The target is a TerB family tellurite resistance protein from Flavobacterium, possibly a single domain of it: MKYNFETLEEVLTAVMNSNFNRNFTSIIAMAYIFEEDDSILFNEENFKGLGFLFDFFNLEQFDLSDQEFKEIITNLLSLKGKINIVEIKKILYHKQLKLYEEKFNGNLISNETYKILLGKILE

The starting design is a minibinder of 69 residues: PTLLERYQTIGETLINEEGYSPLEALIVLFNRYNKDKRAERLGLYVTKEEIDAVHEFLKRAYKAVMAAQ

Structure prediction before any mutation:
Amino acid sequence: MKYNFETLEEVLTAVMNSNFNRNFTSIIAMAYIFEEDDSILFNEENFKGLGFLFDFFNLEQFDLSDQEFKEIITNLLSLKGKINIVEIKKILYHKQLKLYEEKFNGNLISNETYKILLGKILE
Amino acid sequence: PTLLERYQTIGETLINEEGYSPLEALIVLFNRYNKDKRAERLGLYVTKEEIDAVHEFLKRAYKAVMAAQ
Repeated sequence: MKYNFETLEEVLTAVMNSNFNRNFTSIIAMAYIFEEDDSILFNEENFKGLGFLFDFFNLEQFDLSDQEFKEIITNLLSLKGKINIVEIKKILYHKQLKLYEEKFNGNLISNETYKILLGKILE
Repeated sequence: PTLLERYQTIGETLINEEGYSPLEALIVLFNRYNKDKRAERLGLYVTKEEIDAVHEFLKRAYKAVMAAQ
């Protein structure tokens, strides 16, 4: 089978159509990272700067429940192919960002610490 | 043992002793590779030469697994 991905929306749609299959998602991420799989092709220009997304799929998706993974893919699809690095990272790391916000609002961390933690995720 | 030799041993153990398919073993090794690649970028206990050797091994393993599909 051969895939030819022009856009992020096409990649995410393929993951959705696979019924959010995590092995399939890992294969897509590996193909992007190795750049030599003839069965899967990426438009080089349209995917510049998205290495972090494929690293997330390859590393962190296995720490997610099935529902959490599905929600992340669904929320990324809601961007309708717009590439905004910060918004993508906010979707990927939603749970961690929410945890930090709750700690800050509850006075468990200072404003300075909160800004440092946000920067580690979003920058 | 070298970093590459550790990856090879882990992969063999997963397949031969723990019942992983080659694809499942590859995914486990690749997750490990991403962590080690990050350590190399941060200047920790992994050198670029070690990462490059593992990268080439995983690329060959990936191609072999995909060719068998």

The site is mostly helical. The target offers nonpolar side chains at I27, M30, A31, I33, F34, L59 and F62, polar ones at N23, S26 and N58, and acidic ones at D55, E60 and the loop positions E35 and E36. The binder faces it with helix 2, which includes positions 23 to 42, and helix 3, which includes 55 to 66. Every replacement is in the binder. All structures and binding effects here are predictions, and none is an experimental finding.

The first round, L26->F + F30->M, alters helix 2, where L26 rests on target M30 and F30 lies against target M30, I33, F34 and N58. Relative to the starting design, the variant is predicted to bind worse. No reliable pose emerges. A rigid ring may fit poorly at 26, but the two replacements cannot be separated here.

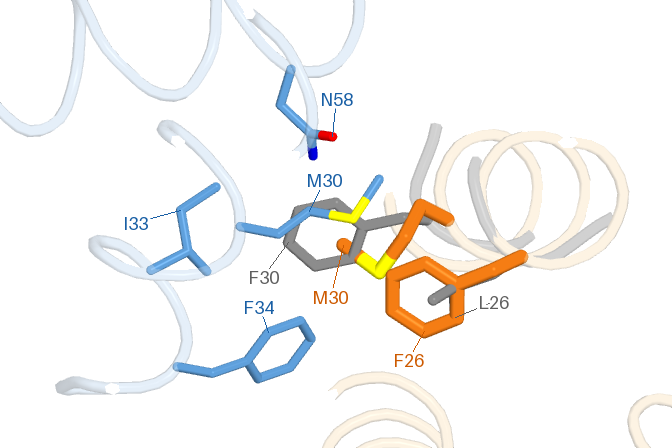
L26->F + F30->M beside target M30, I33, F34 and N58, with old side chains gray, new ones orange and target residues blue. In every panel, a dashed line is a polar contact in that particular model; some don't hold up in repeat predictions, and the text doesn't count them.

H55->F replaces a helix 3 histidine that leans on target F34. The predicted hold on the target is tighter. F55 touches target I33 as well as F34, and binder R38 now meets target L59. A wholly nonpolar ring probably suits this greasy patch better than a polar imidazole. F55 is carried forward.

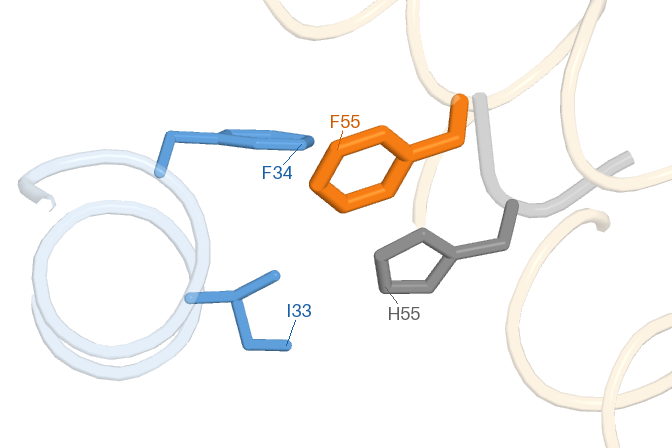
H55->F with target I33 and F34.

K59->L + Y62->N acts further along helix 3. K59 lies on target F34 and forms a salt bridge with target E36, while Y62 covers target M30, A31, F34 and E35 and hydrogen bonds to E35. Against the best design so far, predicted binding deteriorates sharply. The binder finds no dependable placement, plausibly because it gives up both a charge pair and a broad aromatic surface.

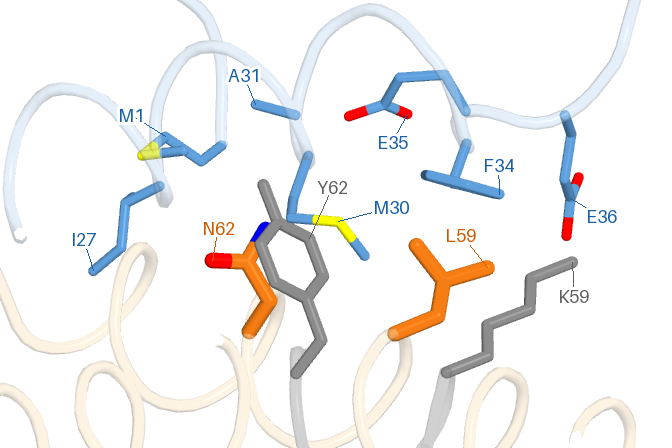
K59->L + Y62->N near target M30, A31, F34, E35 and E36.

In I27->L + F55->I + Y62->E, the outgoing residues touch target N23 and S26 (I27), I33 and F34 (F55), and the stretch from M30 to E35 (Y62). The predicted verdict is much worse. The docking is uncertain. Both aromatic rings are gone, and a carboxylate near the target's acidic loop may add repulsion.

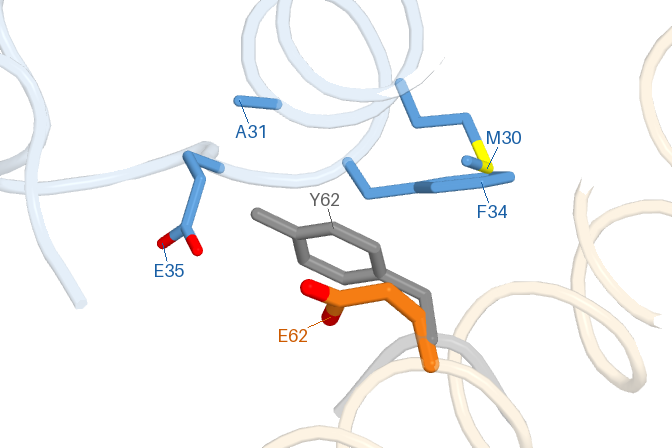
Y62->E, overlaid on the earlier pose, with target M30, A31, F34 and E35.

R38->Y + K59->F + Y62->N replaces the arginine on target L59, the lysine paired with target E36 and the tyrosine over target M30, A31 and F34. Computed affinity decreases steeply. No convincing complex forms, so new rings at 38 and 59 apparently cannot make up for the charges and the ring removed.

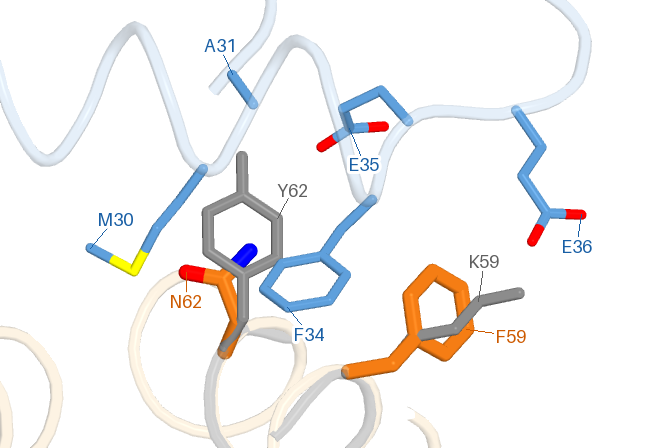
K59->F + Y62->N, overlaid on the earlier pose, near target M30, F34, E35 and E36.

N31->R + K63->R involves an asparagine against target F62 and a lysine that now only grazes target F34. Compared with the best design so far, this variant is expected to bind better. R31 stays on target F62, R63 forms a salt bridge with target E36, and binder N34 gains a hydrogen bond to the backbone of target N58. Arginine can lie along a ring or reach a carboxylate, so either replacement could contribute. Both are kept.

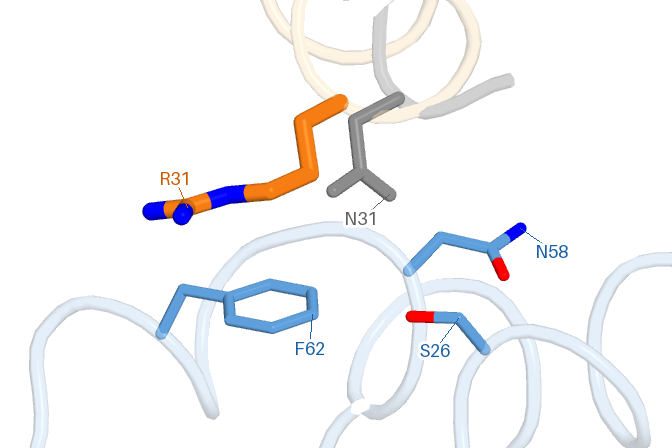
N31->R with target S26, N58 and F62.

I27->S + R31->F changes the residues resting on target N23 and F62, respectively. The modelled grip is much looser. S27 merely brushes target S26 and M30, F31 contacts target Q61 and F62, and the hydrogen bond from binder N34 disappears. Serine may leave too little bulk at 27, though the new ring could also be responsible.

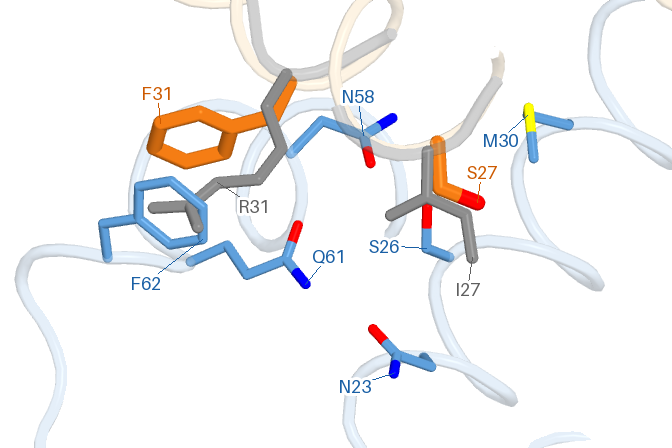
I27->S + R31->F near target N23, S26, M30, Q61 and F62.

In R31->K + R38->Q + L58->K, R31 starts on target F62, R38 on target L59 with a salt bridge to E60, and L58 on target F34. Binding is predicted to deteriorate. The pose shifts: the lysines keep their predecessors' partners, but Q38 only skims target Q96. The lost salt bridge and a new charge beside target F34 are both plausible costs.

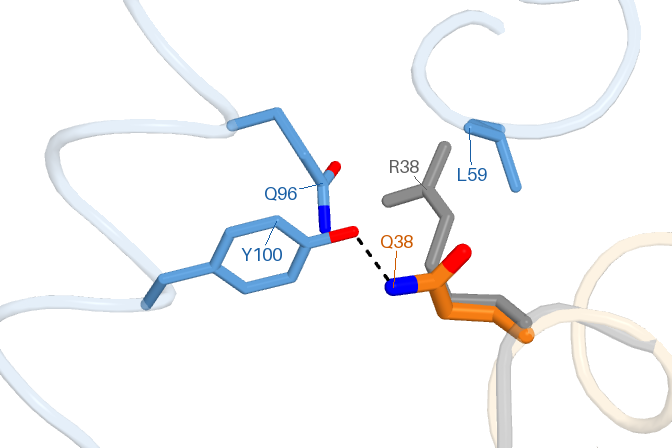
R38->Q, with the old binder overlaid on the new pose, near target L59, Q96 and Y100.

K59->Y + Y62->H exchanges a lysine on target F34 and a tyrosine on target M30, A31 and F34. In short, the prediction is far worse. The binder has no well-defined position. Histidine is aromatic but smaller and more polar than tyrosine, and a tyrosine at 59 offers the acidic loop no positive charge.

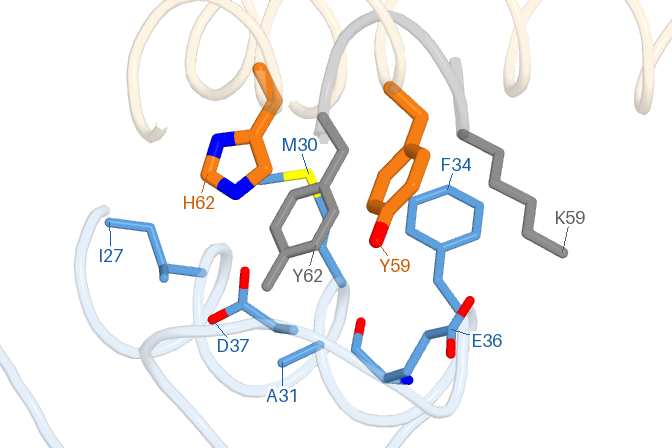
K59->Y + Y62->H, overlaid on the earlier pose, near target M30, A31, F34 and E36.

R38->F + Y62->Q takes out the arginine that meets target L59 and E60, together with the same tyrosine. Expected affinity falls a long way. The pose is unresolved. Phenylalanine cannot pair with a glutamate, and glutamine is probably a poor cover for nonpolar surface.

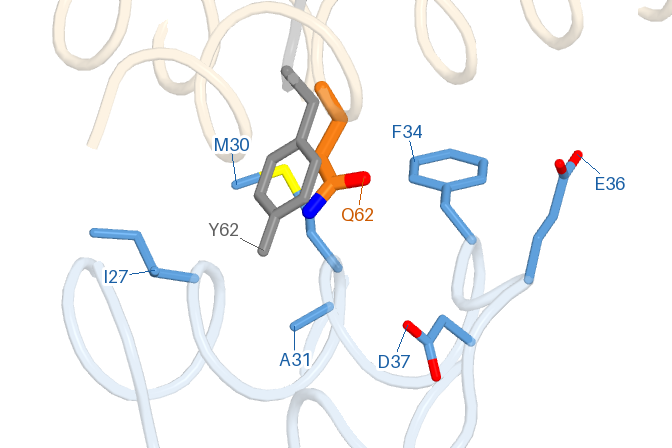
Y62->Q among target I27, M30, A31 and F34.

R41->K + Y62->S combines a change at the salt bridge to target D55 with another at the tyrosine over target M30, A31 and F34. The variant is predicted to bind far worse than the best design so far. No trustworthy arrangement appears. Since lysine keeps the charge, shrinking the ring to serine is the likelier cause.

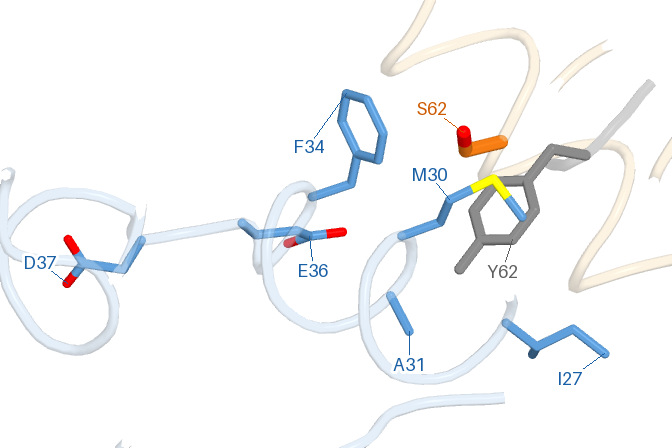
Y62->S among target I27, M30, A31 and F34.

K35->R + L58->Y replaces a lysine in faint contact with target L59 and a leucine against target F34. The computed hold is much looser. The complex is poorly defined. Tyrosine may be too bulky at 58, where neighbouring binder side chains already surround target F34, although it is not tested alone.

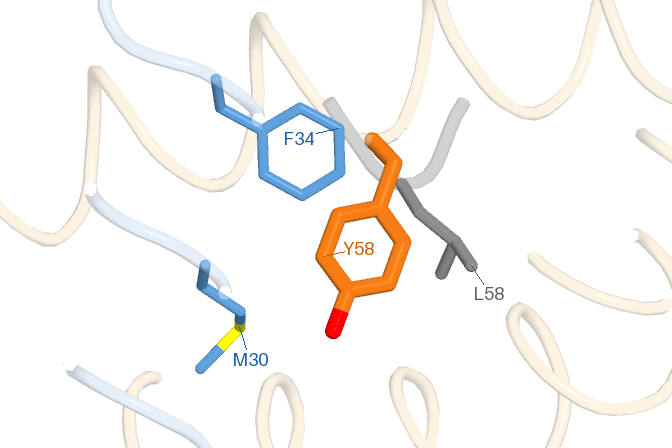
L58->Y with target M30 and F34.

I27->S + R31->W + Y62->V alters contacts with target N23, with target F62, and with target M30, A31 and F34, in that order. Predicted binding deteriorates severely. With no credible pose to inspect, the cause is open, but valine has little of tyrosine's reach and serine again thins position 27.

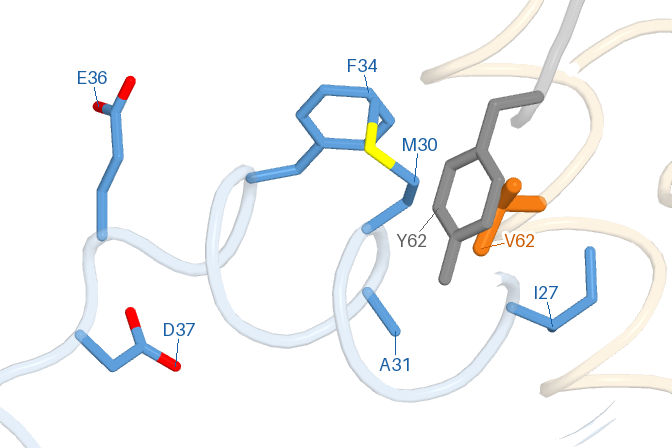
Y62->V among target I27, M30, A31 and F34.

F30->M + N34->T + K35->R reworks the middle of helix 2. F30 touches target A29, M30, I33 and N58; N34 touches target N58 and L59 and hydrogen bonds to the N58 backbone; K35 hardly reaches target L59. The predicted verdict is far better. Binder M30 settles against target M30, F34 and N58, T34 against target D55 and L59, and R35 against target L59, while binder F55 loses touch with target I33.

A flexible methionine and closer packing around target L59 may outweigh the lost hydrogen bond, though no single replacement can take the credit. All three are carried forward. F30->M and K35->R each appeared earlier in a losing pair, which casts suspicion on their partners there, L26->F and L58->Y.

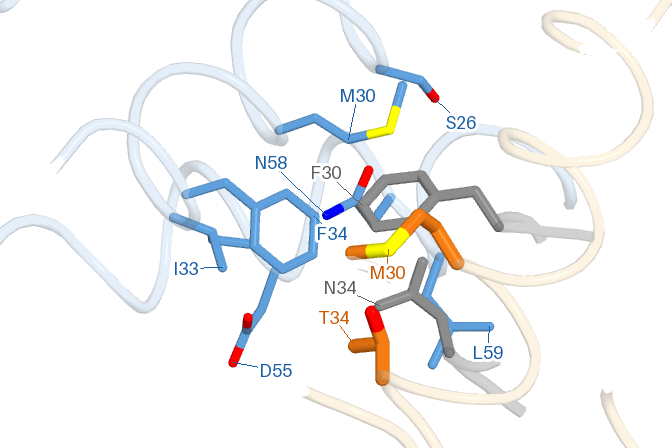
F30->M + N34->T near target M30, F34, D55, N58 and L59.

K59->E reverses the charge of the lysine that lies on target F34 and pairs with target E36. Modelled affinity decreases sharply. E59 still touches target F34, but the salt bridge is gone. Binder T34 also leaves target D55, and a new hydrogen bond from R63 to the backbone of target F34 does not compensate. This lone replacement suggests that charge matters at 59, with attraction to target E36 turned into repulsion.

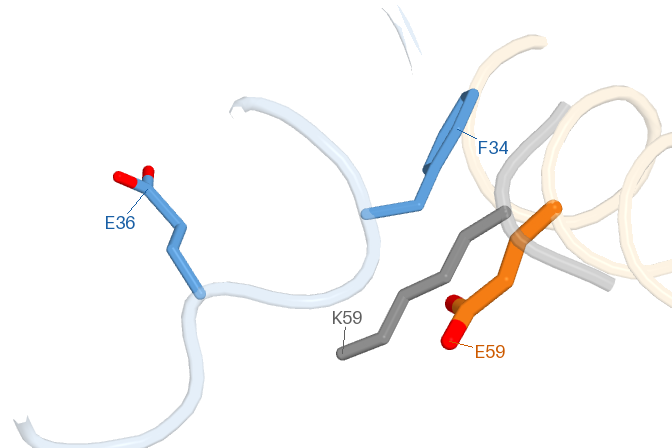
K59->E with target F34 and E36.

L26->N + Y62->M + M66->V changes the leucine on target M30, the tyrosine that spans target M30 to E35 and hydrogen bonds to E35, and a methionine with no stable partner. Relative to the best design so far, the variant is expected to bind much worse. No pose is well supported. Methionine lacks tyrosine's flat face and hydroxyl, and asparagine brings a polar group to a nonpolar contact.

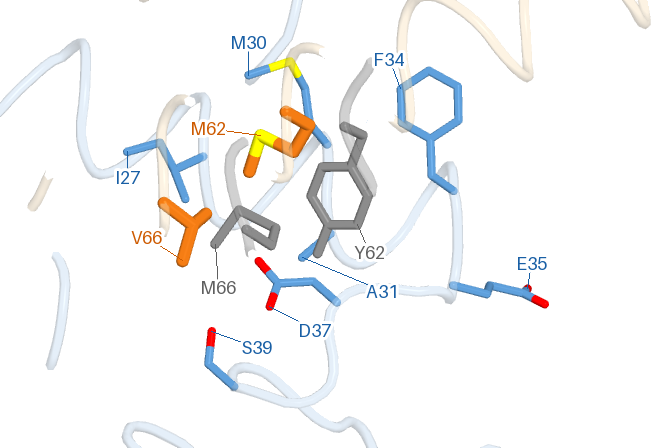
Y62->M + M66->V near target I27, M30, A31, F34 and E35.

L26->G removes the side chain resting on target M30. The expected hold is far looser. The binder no longer docks in a definite way. This modest-looking contact may be important, or glycine may destabilize helix 2 and the binder's own packing.

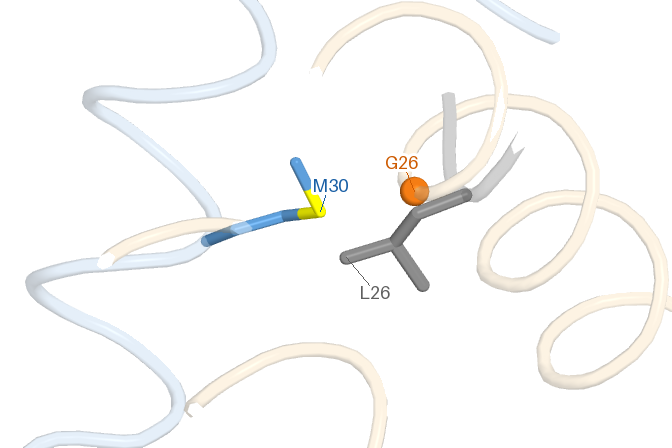
L26->G with target M30.

In L26->M + R35->N + R63->Y, L26 begins on target M30, R35 on target L59, and R63 at the fringe of target F34 and E36. Computed binding deteriorates greatly. Yet M26 reaches target M30 and F34, N35 hydrogen bonds to the backbone of target N58 and E60, and Y63 to that of target F34. Meanwhile binder R31 leaves target F62, and R38 loses its salt bridge to target E60. Those losses, and the removal of positive charge facing an acidic site, may outweigh the added hydrogen bonds.

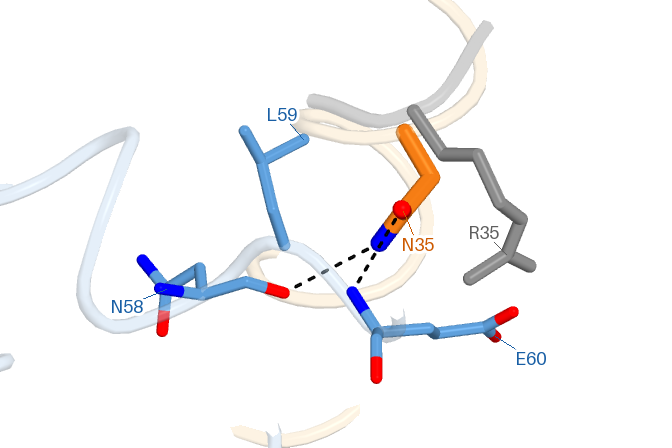
R35->N with target N58, L59 and E60.

R31->K + T34->N + L42->E replaces the arginine on target F62, the threonine on target D55 and L59, and a leucine with no lasting target contact. Summed up, the prediction is far worse. K31 touches target L59 and F62, N34 keeps only target L59, E42 finds no steady partner, and binder I27 parts from target S26. These small shifts do not fully explain so large a drop, and the extra negative charge may contribute.

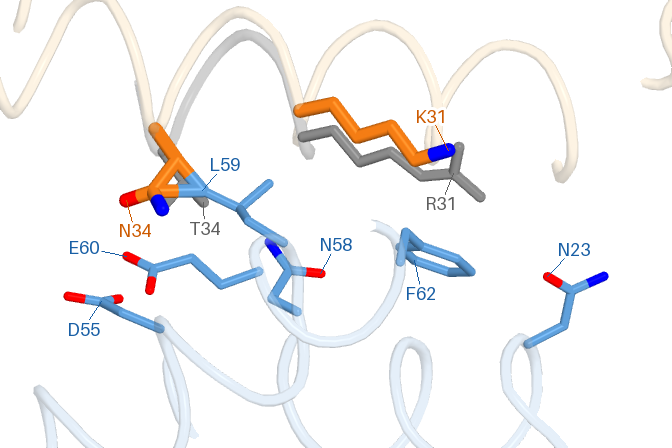
R31->K + T34->N near target D55, N58, L59 and F62.

The best design overall carries F30->M + N31->R + N34->T + K35->R + H55->F + K63->R. It is predicted to bind far better than the start, with a confidently modelled interface: PTLLERYQTIGETLINEEGYSPLEALIVLMRRYTRDKRAERLGLYVTKEEIDAVFEFLKRAYRAVMAAQ

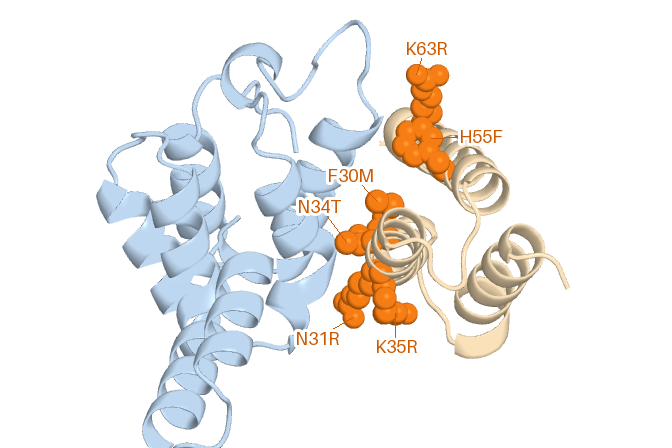
The final complex, with the target pale blue, the binder pale orange and side chains that differ from the start as orange spheres.

Against this target, the predictions favor nonpolar packing bordered by positive charge. Binder L23, L26, I27 and M30 cover the helix bearing target I27 and M30, while F55, L58, K59 and Y62 gather around target F34. Single replacements support phenylalanine over histidine at 55, leucine over glycine at 26, and lysine over glutamate at 59. Tyrosine appears important at 62, since every variant lacking it fares far worse, although each has other changes too.

Along helix 2, the favored set is methionine at 30, threonine at 34 and arginines at 31 and 35, the last three lying against target D55, L59 and F62. These gains come only in combinations, as does that of R63, which ends with little direct contact. Binder R38, R41 and K59 supply positive partners for target E60, D55 and E36. The predictions argue against acidic residues facing that rim, loss of the tyrosine at 62 and very small side chains at 26 or 27, and more tentatively against aromatic rings at 26 or 58 and trading arginine contacts for backbone hydrogen bonds.